A binder to this bacterial four helix bundle protein faces a mixed chemical surface. Along the target's helices, leucines, isoleucines and tyrosines lie among small hydroxyl side chains and charged residues. Covering a nonpolar group releases water favorably, but covering a polar one costs hydrogen bonds, and a binder here has to cover both.

The target sequence is: MRVKTHKDLDIWKEGIEIVTTVYELTKTFPDFEKYGLTSQMQRAAVSIPSNIAEGAARNSKKEFIQFIYVALGSLSELETLLIISKKLNYLSDERYKLINNKIVDLRKKMLNFLKYLREKCELK

The starting design, an 88-residue minibinder, is: GKKMAEKLAKEIYEELVKFYEKAYGKELPEDSKIKFSKLEISYGPLSDDYGFAVKFKFEDDLAIMTLTFYFKKDGTLKKVEKEVKLKD

A model of the two together, with the target as the first chain:
Amino acid sequence: MRVKTHKDLDIWKEGIEIVTTVYELTKTFPDFEKYGLTSQMQRAAVSIPSNIAEGAARNSKKEFIQFIYVALGSLSELETLLIISKKLNYLSDERYKLINNKIVDLRKKMLNFLKYLREKCELK
Amino acid sequence: GKKMAEKLAKEIYEELVKFYEKAYGKELPEDSKIKFSKLEISYGPLSDDYGFAVKFKFEDDLAIMTLTFYFKKDGTLKKVEKEVKLKD
Repeated sequence: MRVKTHKDLDIWKEGIEIVTTVYELTKTFPDFEKYGLTSQMQRAAVSIPSNIAEGAARNSKKEFIQFIYVALGSLSELETLLIISKKLNYLSDERYKLINNKIVDLRKKMLNFLKYLREKCELK
Repeated sequence: GKKMAEKLAKEIYEELVKFYEKAYGKELPEDSKIKFSKLEISYGPLSDDYGFAVKFKFEDDLAIMTLTFYFKKDGTLKKVEKEVKLKD
């Protein structure tokens, strides 16, 4: 099936789900983190679907690939911030595991999507 | 001072290495070729805003992604730099 917009992409939809989950999780963070860890996590989360959408809007599969790697970087940033949040006891083990499972699933799908784009970009 | 910052940096670095080894080992698709590499830890004042940095490289046959995590002396994360370079 040909992808017509980013809204047709599972990786975009799951990226949005991660954004909403992060906003929900950070509601319970201390108020003094509002412009610190809370803000950083929300920005990292939003960057994931934003880069997917921007890549999908490009005319070039090579540019799309680059945006997917940037989104993977933002996913890794979010993973690190979640580890820090757990270390600070802002997240229970159960809530951490739930968001981490979503991230693991998304990373796998993004890597599979990169393989698909690579096959479409097999050019000399 | 320096000895305390080095100890904290190593603890954070080791925790992230353990996490990324799991994430880019056991949890990758079977035919994924992203390799995780540890690059460096930098100690002491790197700027007015942070006391140490840890850097990681994620690489496959298409791209190199480098993440640098900048921490304040007390171990709070200040900034992340993300760089992506396509090979070719």

All structures and effects on binding described here are computed, and none has been tested by experiment. Edits always refer to the binder, and the starting design is the first running best.

Round 1 makes Y24T/L67R, and predicted affinity falls far below that of the running best. Binder Y24 had hydrogen-bonded to target S76 and rested against target R107, while binder L67, on strand 3, covered the same serine. The variant cannot be placed reliably on the target. Burying a charge at position 67 is a plausible cause, though the lost tyrosine may also matter.

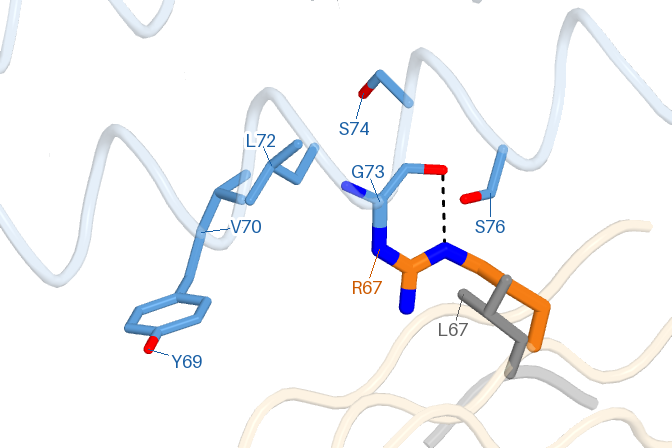
L67R near target G73 and S76, with the old side chain gray, the new one orange and target residues blue. Dashes in these pictures mark polar contacts in a single prediction; some don't hold up in repeat predictions, and the text doesn't count them.

In round 2, the A23Q/P29G/V80H/K82S variant is a weaker predicted binder. On strand 4, binder H80 hydrogen-bonds to target Q40, R43 and E77, and binder S82 also bonds to that glutamate. These gains may not repay the loss of binder K82's salt bridge to target E77 and binder P29's contact with target K108.

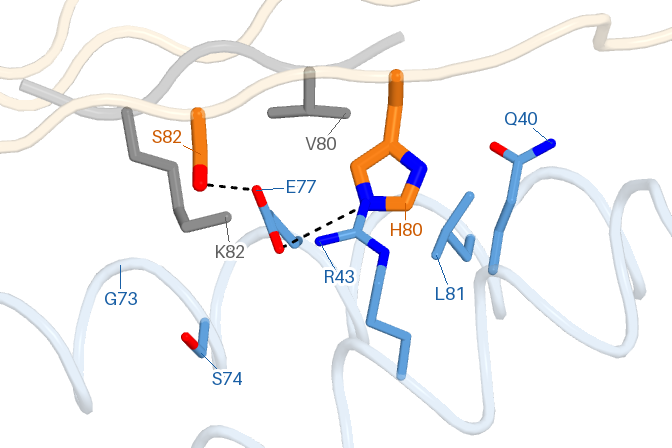
V80H and K82S beside target Q40, R43 and E77.

When round 3 introduces L62D/M65N, modeled binding declines sharply, and no dependable complex emerges. Binder L62 had lain against target Y69 and R118, and binder M65 against target L72 and G73. Small polar side chains probably cover this largely nonpolar patch poorly.

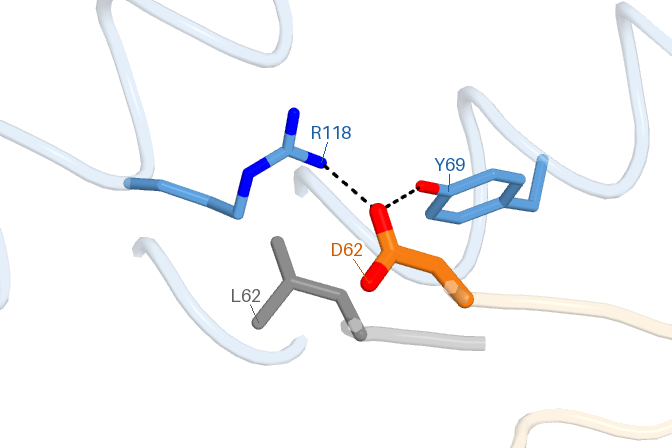
L62D beside target Y69 and R118.

Round 4 makes F19I/L28Q/P29M/S32L, and predicted affinity decreases. Binder I19 keeps the phenylalanine's contact with target E79 but misses target I83. The edited binder loop lets go of target K108 and L111, which suggests a cost from lost packing in both places.

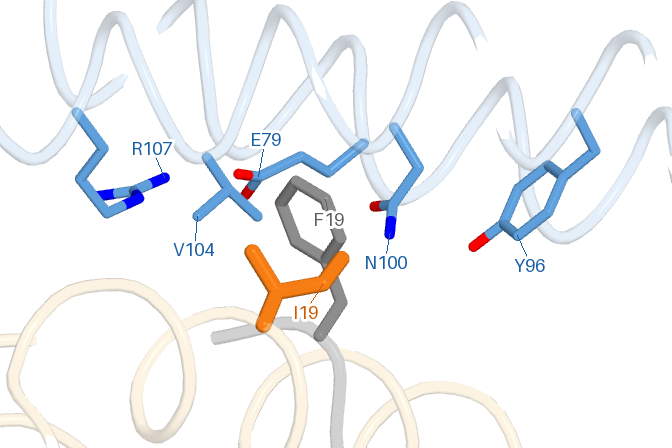
F19I near target E79 and V104, with the old binder laid onto the new pose.

In round 5, the A23S/S37P variant is a stronger predicted binder and becomes the running best. On helix 1, binder A23 only grazed target R107. Serine, scarcely larger, hydrogen-bonds to that arginine and to the backbone of target V104. Binder P37 makes no lasting contact, but it could contribute by stiffening its loop.

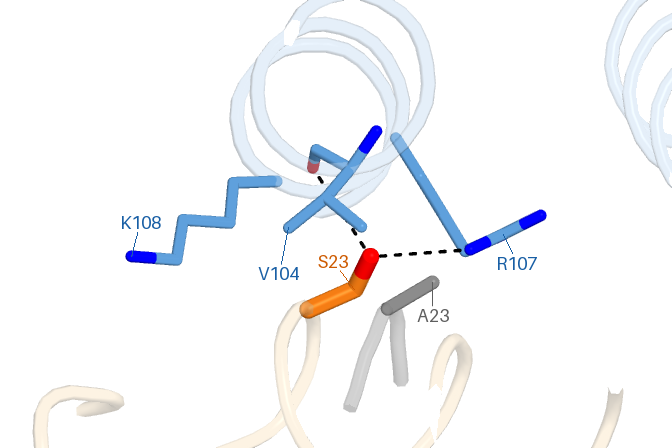
A23S near target V104 and R107, with the old binder laid onto the new pose.

When round 6 introduces F19N/D60F, predicted binding improves, and both edits are carried forward. Binder N19 hydrogen-bonds to target E79 and N100, polar groups that phenylalanine could only lean on. On strand 2, binder F60 makes the opposite trade, giving up a hydrogen bond to target Y69 while touching both that ring and target L111.

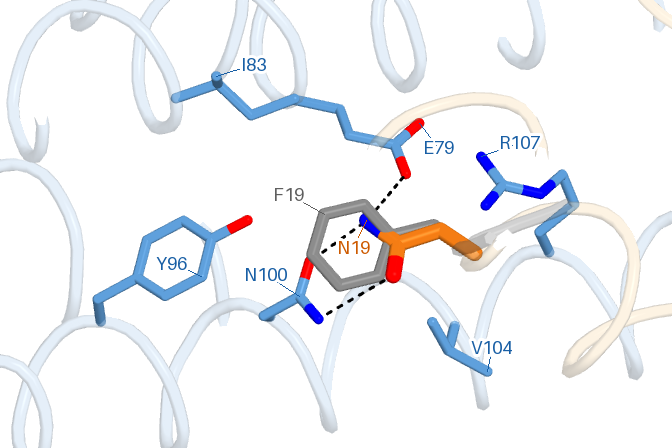
F19N among target E79, N100 and V104.

Round 7 makes S32D/V54I/F60D/K78Y; predicted affinity increases, and all four edits are kept. Binder D32 forms a salt bridge with target K115 (with R118 in later models), and the restored binder D60 regains its hydrogen bond to target Y69. Binder I54 makes no stable contact, and binder Y78 retains a backbone bond to target Q40. The reversal hints that F60 was dispensable in round 6, although no variant isolates it.

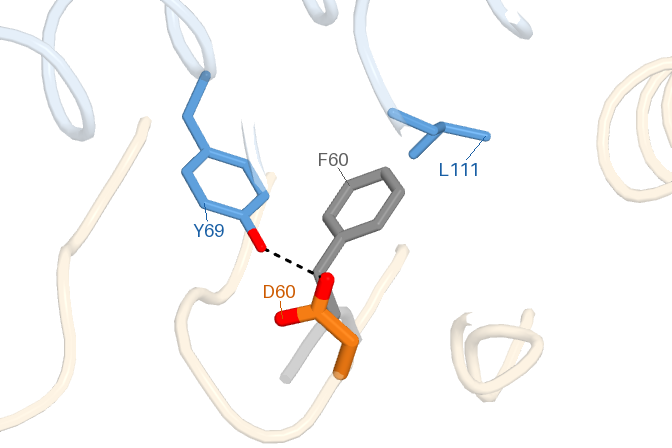
F60D beside target Y69 and L111.

In round 8, the F56H/L62F variant is predicted to bind about as well as the running best, which stays unchanged. Binder F62 covers target Y69 and R118 as leucine did, so this loop position seems to accept another large nonpolar group. Binder H56 gains a hydrogen bond to target T80, while binder D61 loses its salt bridge to target R118.

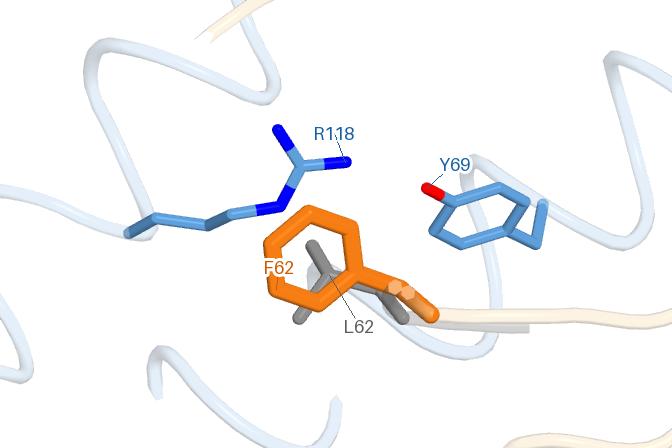
L62F beside target Y69 and R118.

When round 9 introduces L8Y/L67Q, modeled binding declines. Binder Y8 still meets target K87, and binder Q67 still meets target S76 and E77, so these contacts explain little. The glutamine may be buried without a hydrogen-bond partner, which would agree with round 1 in favoring a nonpolar residue here.

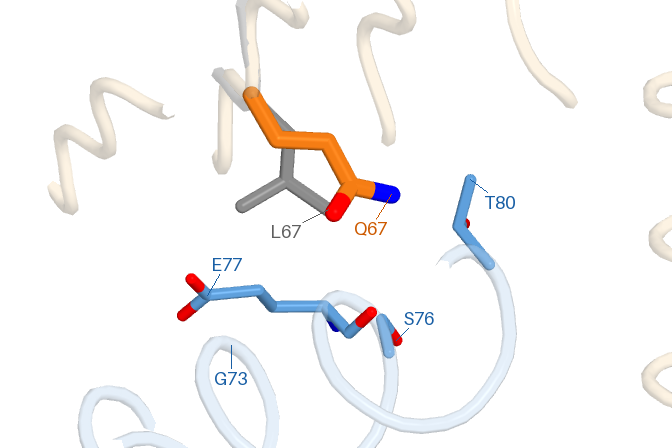
L67Q facing target S76 and E77.

Round 10 makes L16Y/L77V, and predicted affinity decreases. Binder L16 had touched target E79 and I83; tyrosine leaves the isoleucine and hydrogen-bonds to target T80 and the S76 backbone. Binder V77 settles against target L81 and I84, while binder I34 loses target L111. With gains as well as losses, the contacts give no clear cause.

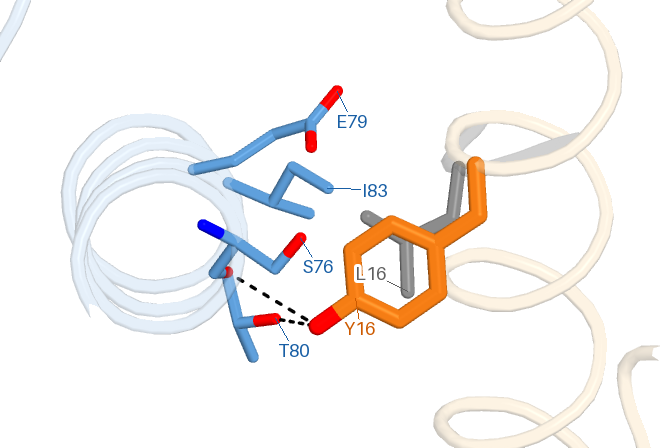
L16Y among target S76, E79, T80 and I83.

In round 11, the L39P/T76S variant is a stronger predicted binder and becomes the running best. Neither loop position holds a contact with the target before or after, although binder S23 now also touches target K108. Any benefit is presumably indirect, perhaps through loop shape.

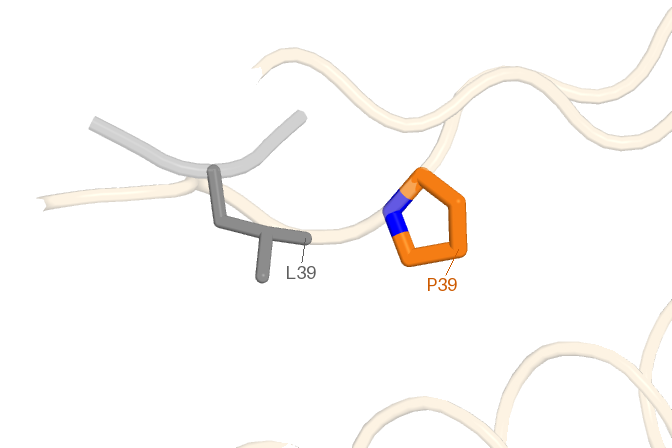
L39P, with the old binder laid onto the new pose and no target residue close enough to draw.

When round 12 introduces Y20Q/S23D/D60W/F69N, predicted binding drops steeply. Binder Y20's hydrogen bond to target S76 disappears, as does binder F69's firm packing against target E77, T80 and L81. Binder D23 pairs with target R107 but forfeits the backbone bond to target V104, and binder W60 spreads over target Y69, L72 and G73 without a hydrogen bond. Removing two aromatic rings probably outweighs these additions.

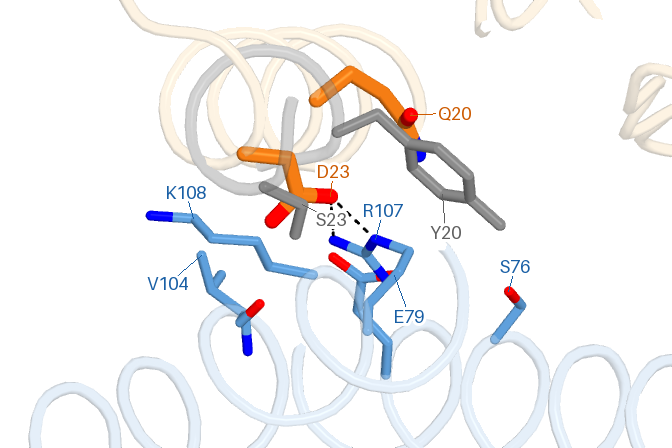
S23D and Y20Q near target S76, V104 and R107.

Round 13 makes L16H/D32Y/A63L/Y78S, and computed affinity decreases greatly. Binder H16, like the tyrosine before it, exchanges target I83 for a hydrogen bond to target T80. Binder Y32 touches target R118 but cannot form a salt bridge. Binder L63 stays on target Y69 while binder M65 and V84 lose that ring, possibly through crowding.

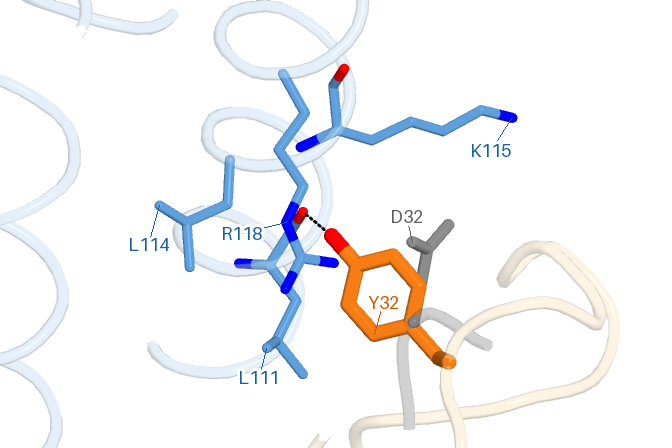
D32Y near target K115 and R118.

In round 14, the N19K/I34D variant is a far weaker predicted binder. Both edits create salt bridges, binder K19 with target E79 and binder D34 with target K115. However, binder position 34 leaves target L111, and binder I12 leaves target T80 and I83. Charges must shed water to pair, so the bridges may be poor compensation for that packing.

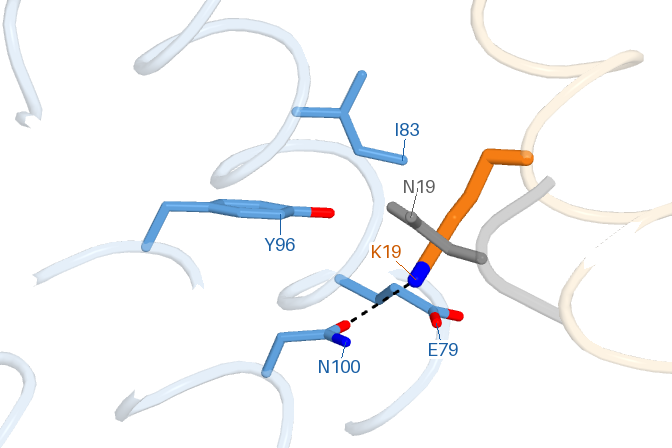
N19K near target E79 and N100, with the old binder laid onto the new pose.

When round 15 introduces I12F/D60P, modeled binding declines severely. Binder F12 keeps target I83 and I84 but loses T80. Binder P60 cannot make the aspartate's hydrogen bond to target Y69 and may distort strand 2. Binder D61 takes over the bond, yet binder L62 and M65 both come off the ring.

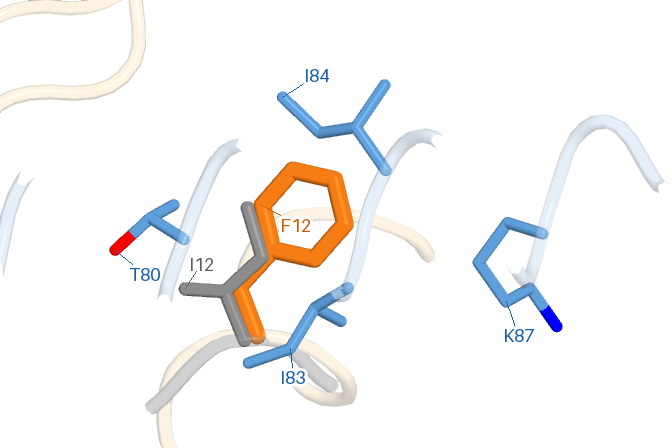
I12F beside target T80, I83 and I84.

Round 16 makes I12V/D32N/D60L/V80L, and predicted affinity is much reduced. The shorter binder V12 reaches only target I83, binder N32 loses the salt bridge to target R118, and binder L60 and L80 leave target Y69 and E77, respectively. The whole binder shifts, and the cost cannot be assigned to one edit.

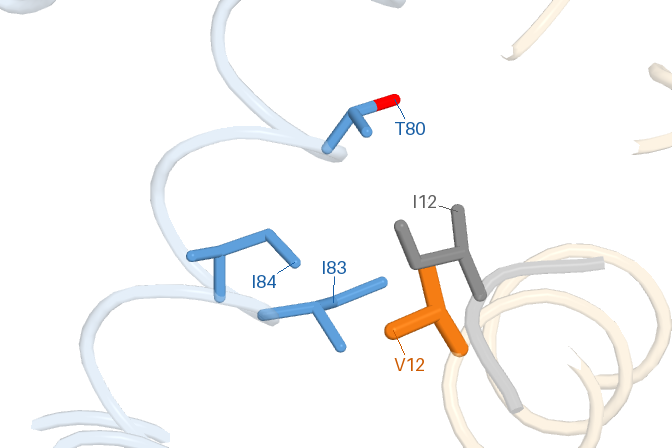
I12V beside target T80, I83 and I84.

In round 17, the D61Q/V80N variant is a roughly equivalent binder by prediction and is not kept. Binder N80 hydrogen-bonds to target E77 where valine simply rested on it, apparently an even exchange. Binder position 61 has little contact with the target in either form.

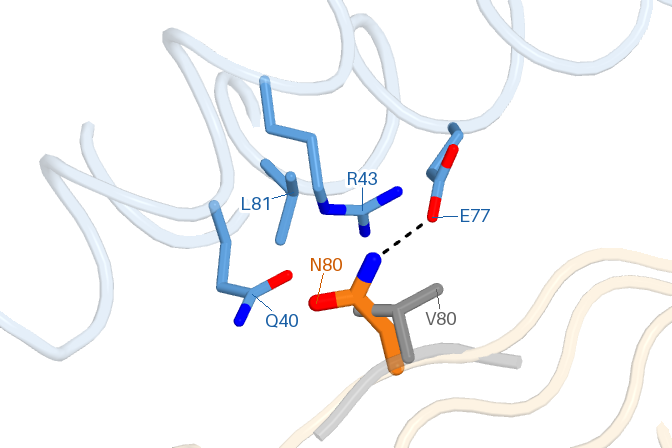
V80N near target Q40, R43 and E77.

When round 18 introduces D32N/L77D, predicted binding falls sharply. The neutral binder N32 again loses target R118, and binder D77 gives up the leucine's light contact with target L37, Q40 and L81. The binder moves, separating its D60 from target Y69 and its I34 from target L111. Either the charge removed or the charge added could be responsible.

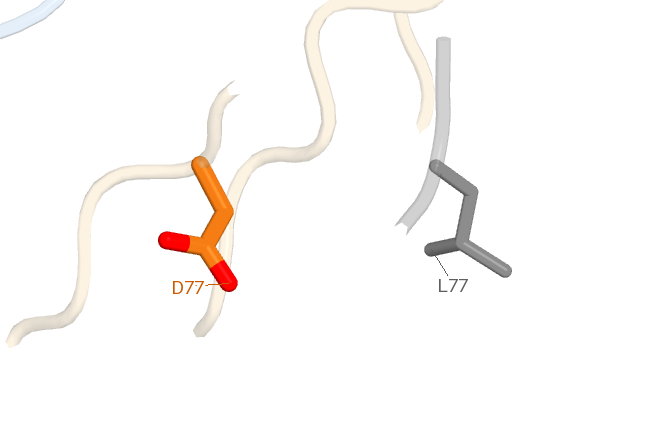
L77D, with the old binder laid onto the new pose and no target residue near enough to show.

The best design overall comes from round 11 and is predicted to bind far better than the start. It carries F19N/A23S/S32D/S37P/L39P/V54I/T76S/K78Y, with position 60 back at its original aspartate.

Its sequence is: GKKMAEKLAKEIYEELVKNYEKSYGKELPEDDKIKFPKPEISYGPLSDDYGFAIKFKFEDDLAIMTLTFYFKKDGSLYKVEKEVKLKD

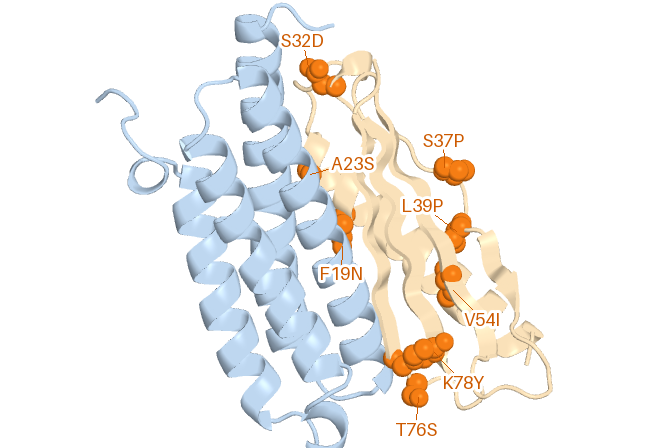
The final complex, with the target pale blue, the binder pale orange and side chains that differ from the start as orange spheres.

The predictions favor a binder with well-fitted nonpolar packing and compact polar groups beside it, though every preference is inferred from combined edits. On binder helix 1, aliphatic I12 and L16 cover the region around target I83, and Y20 bonds to target S76. Small neutral side chains suit binder positions 19 and 23: asparagine for target E79 and N100, and serine for target R107 and the V104 backbone. On the binder's sheet, nonpolar L67 and F69 span target S76 to L81. Binder L62, A63 and M65 surround target Y69, to which binder D60 hydrogen-bonds. In the binder's loops, the models favor nonpolar L28 and I34 against target L111, an acid at position 32 near target K115 and R118, and possibly prolines at 37 and 39.

The predictions disfavor polar or charged replacements at binder positions 34, 62, 65, 67 and 69, polar rings at 16, a change of size at 12 and loss of the charge at 32. Above all, they caution against buying a new hydrogen bond or salt bridge at the cost of packing around target Y69, I83 and L111.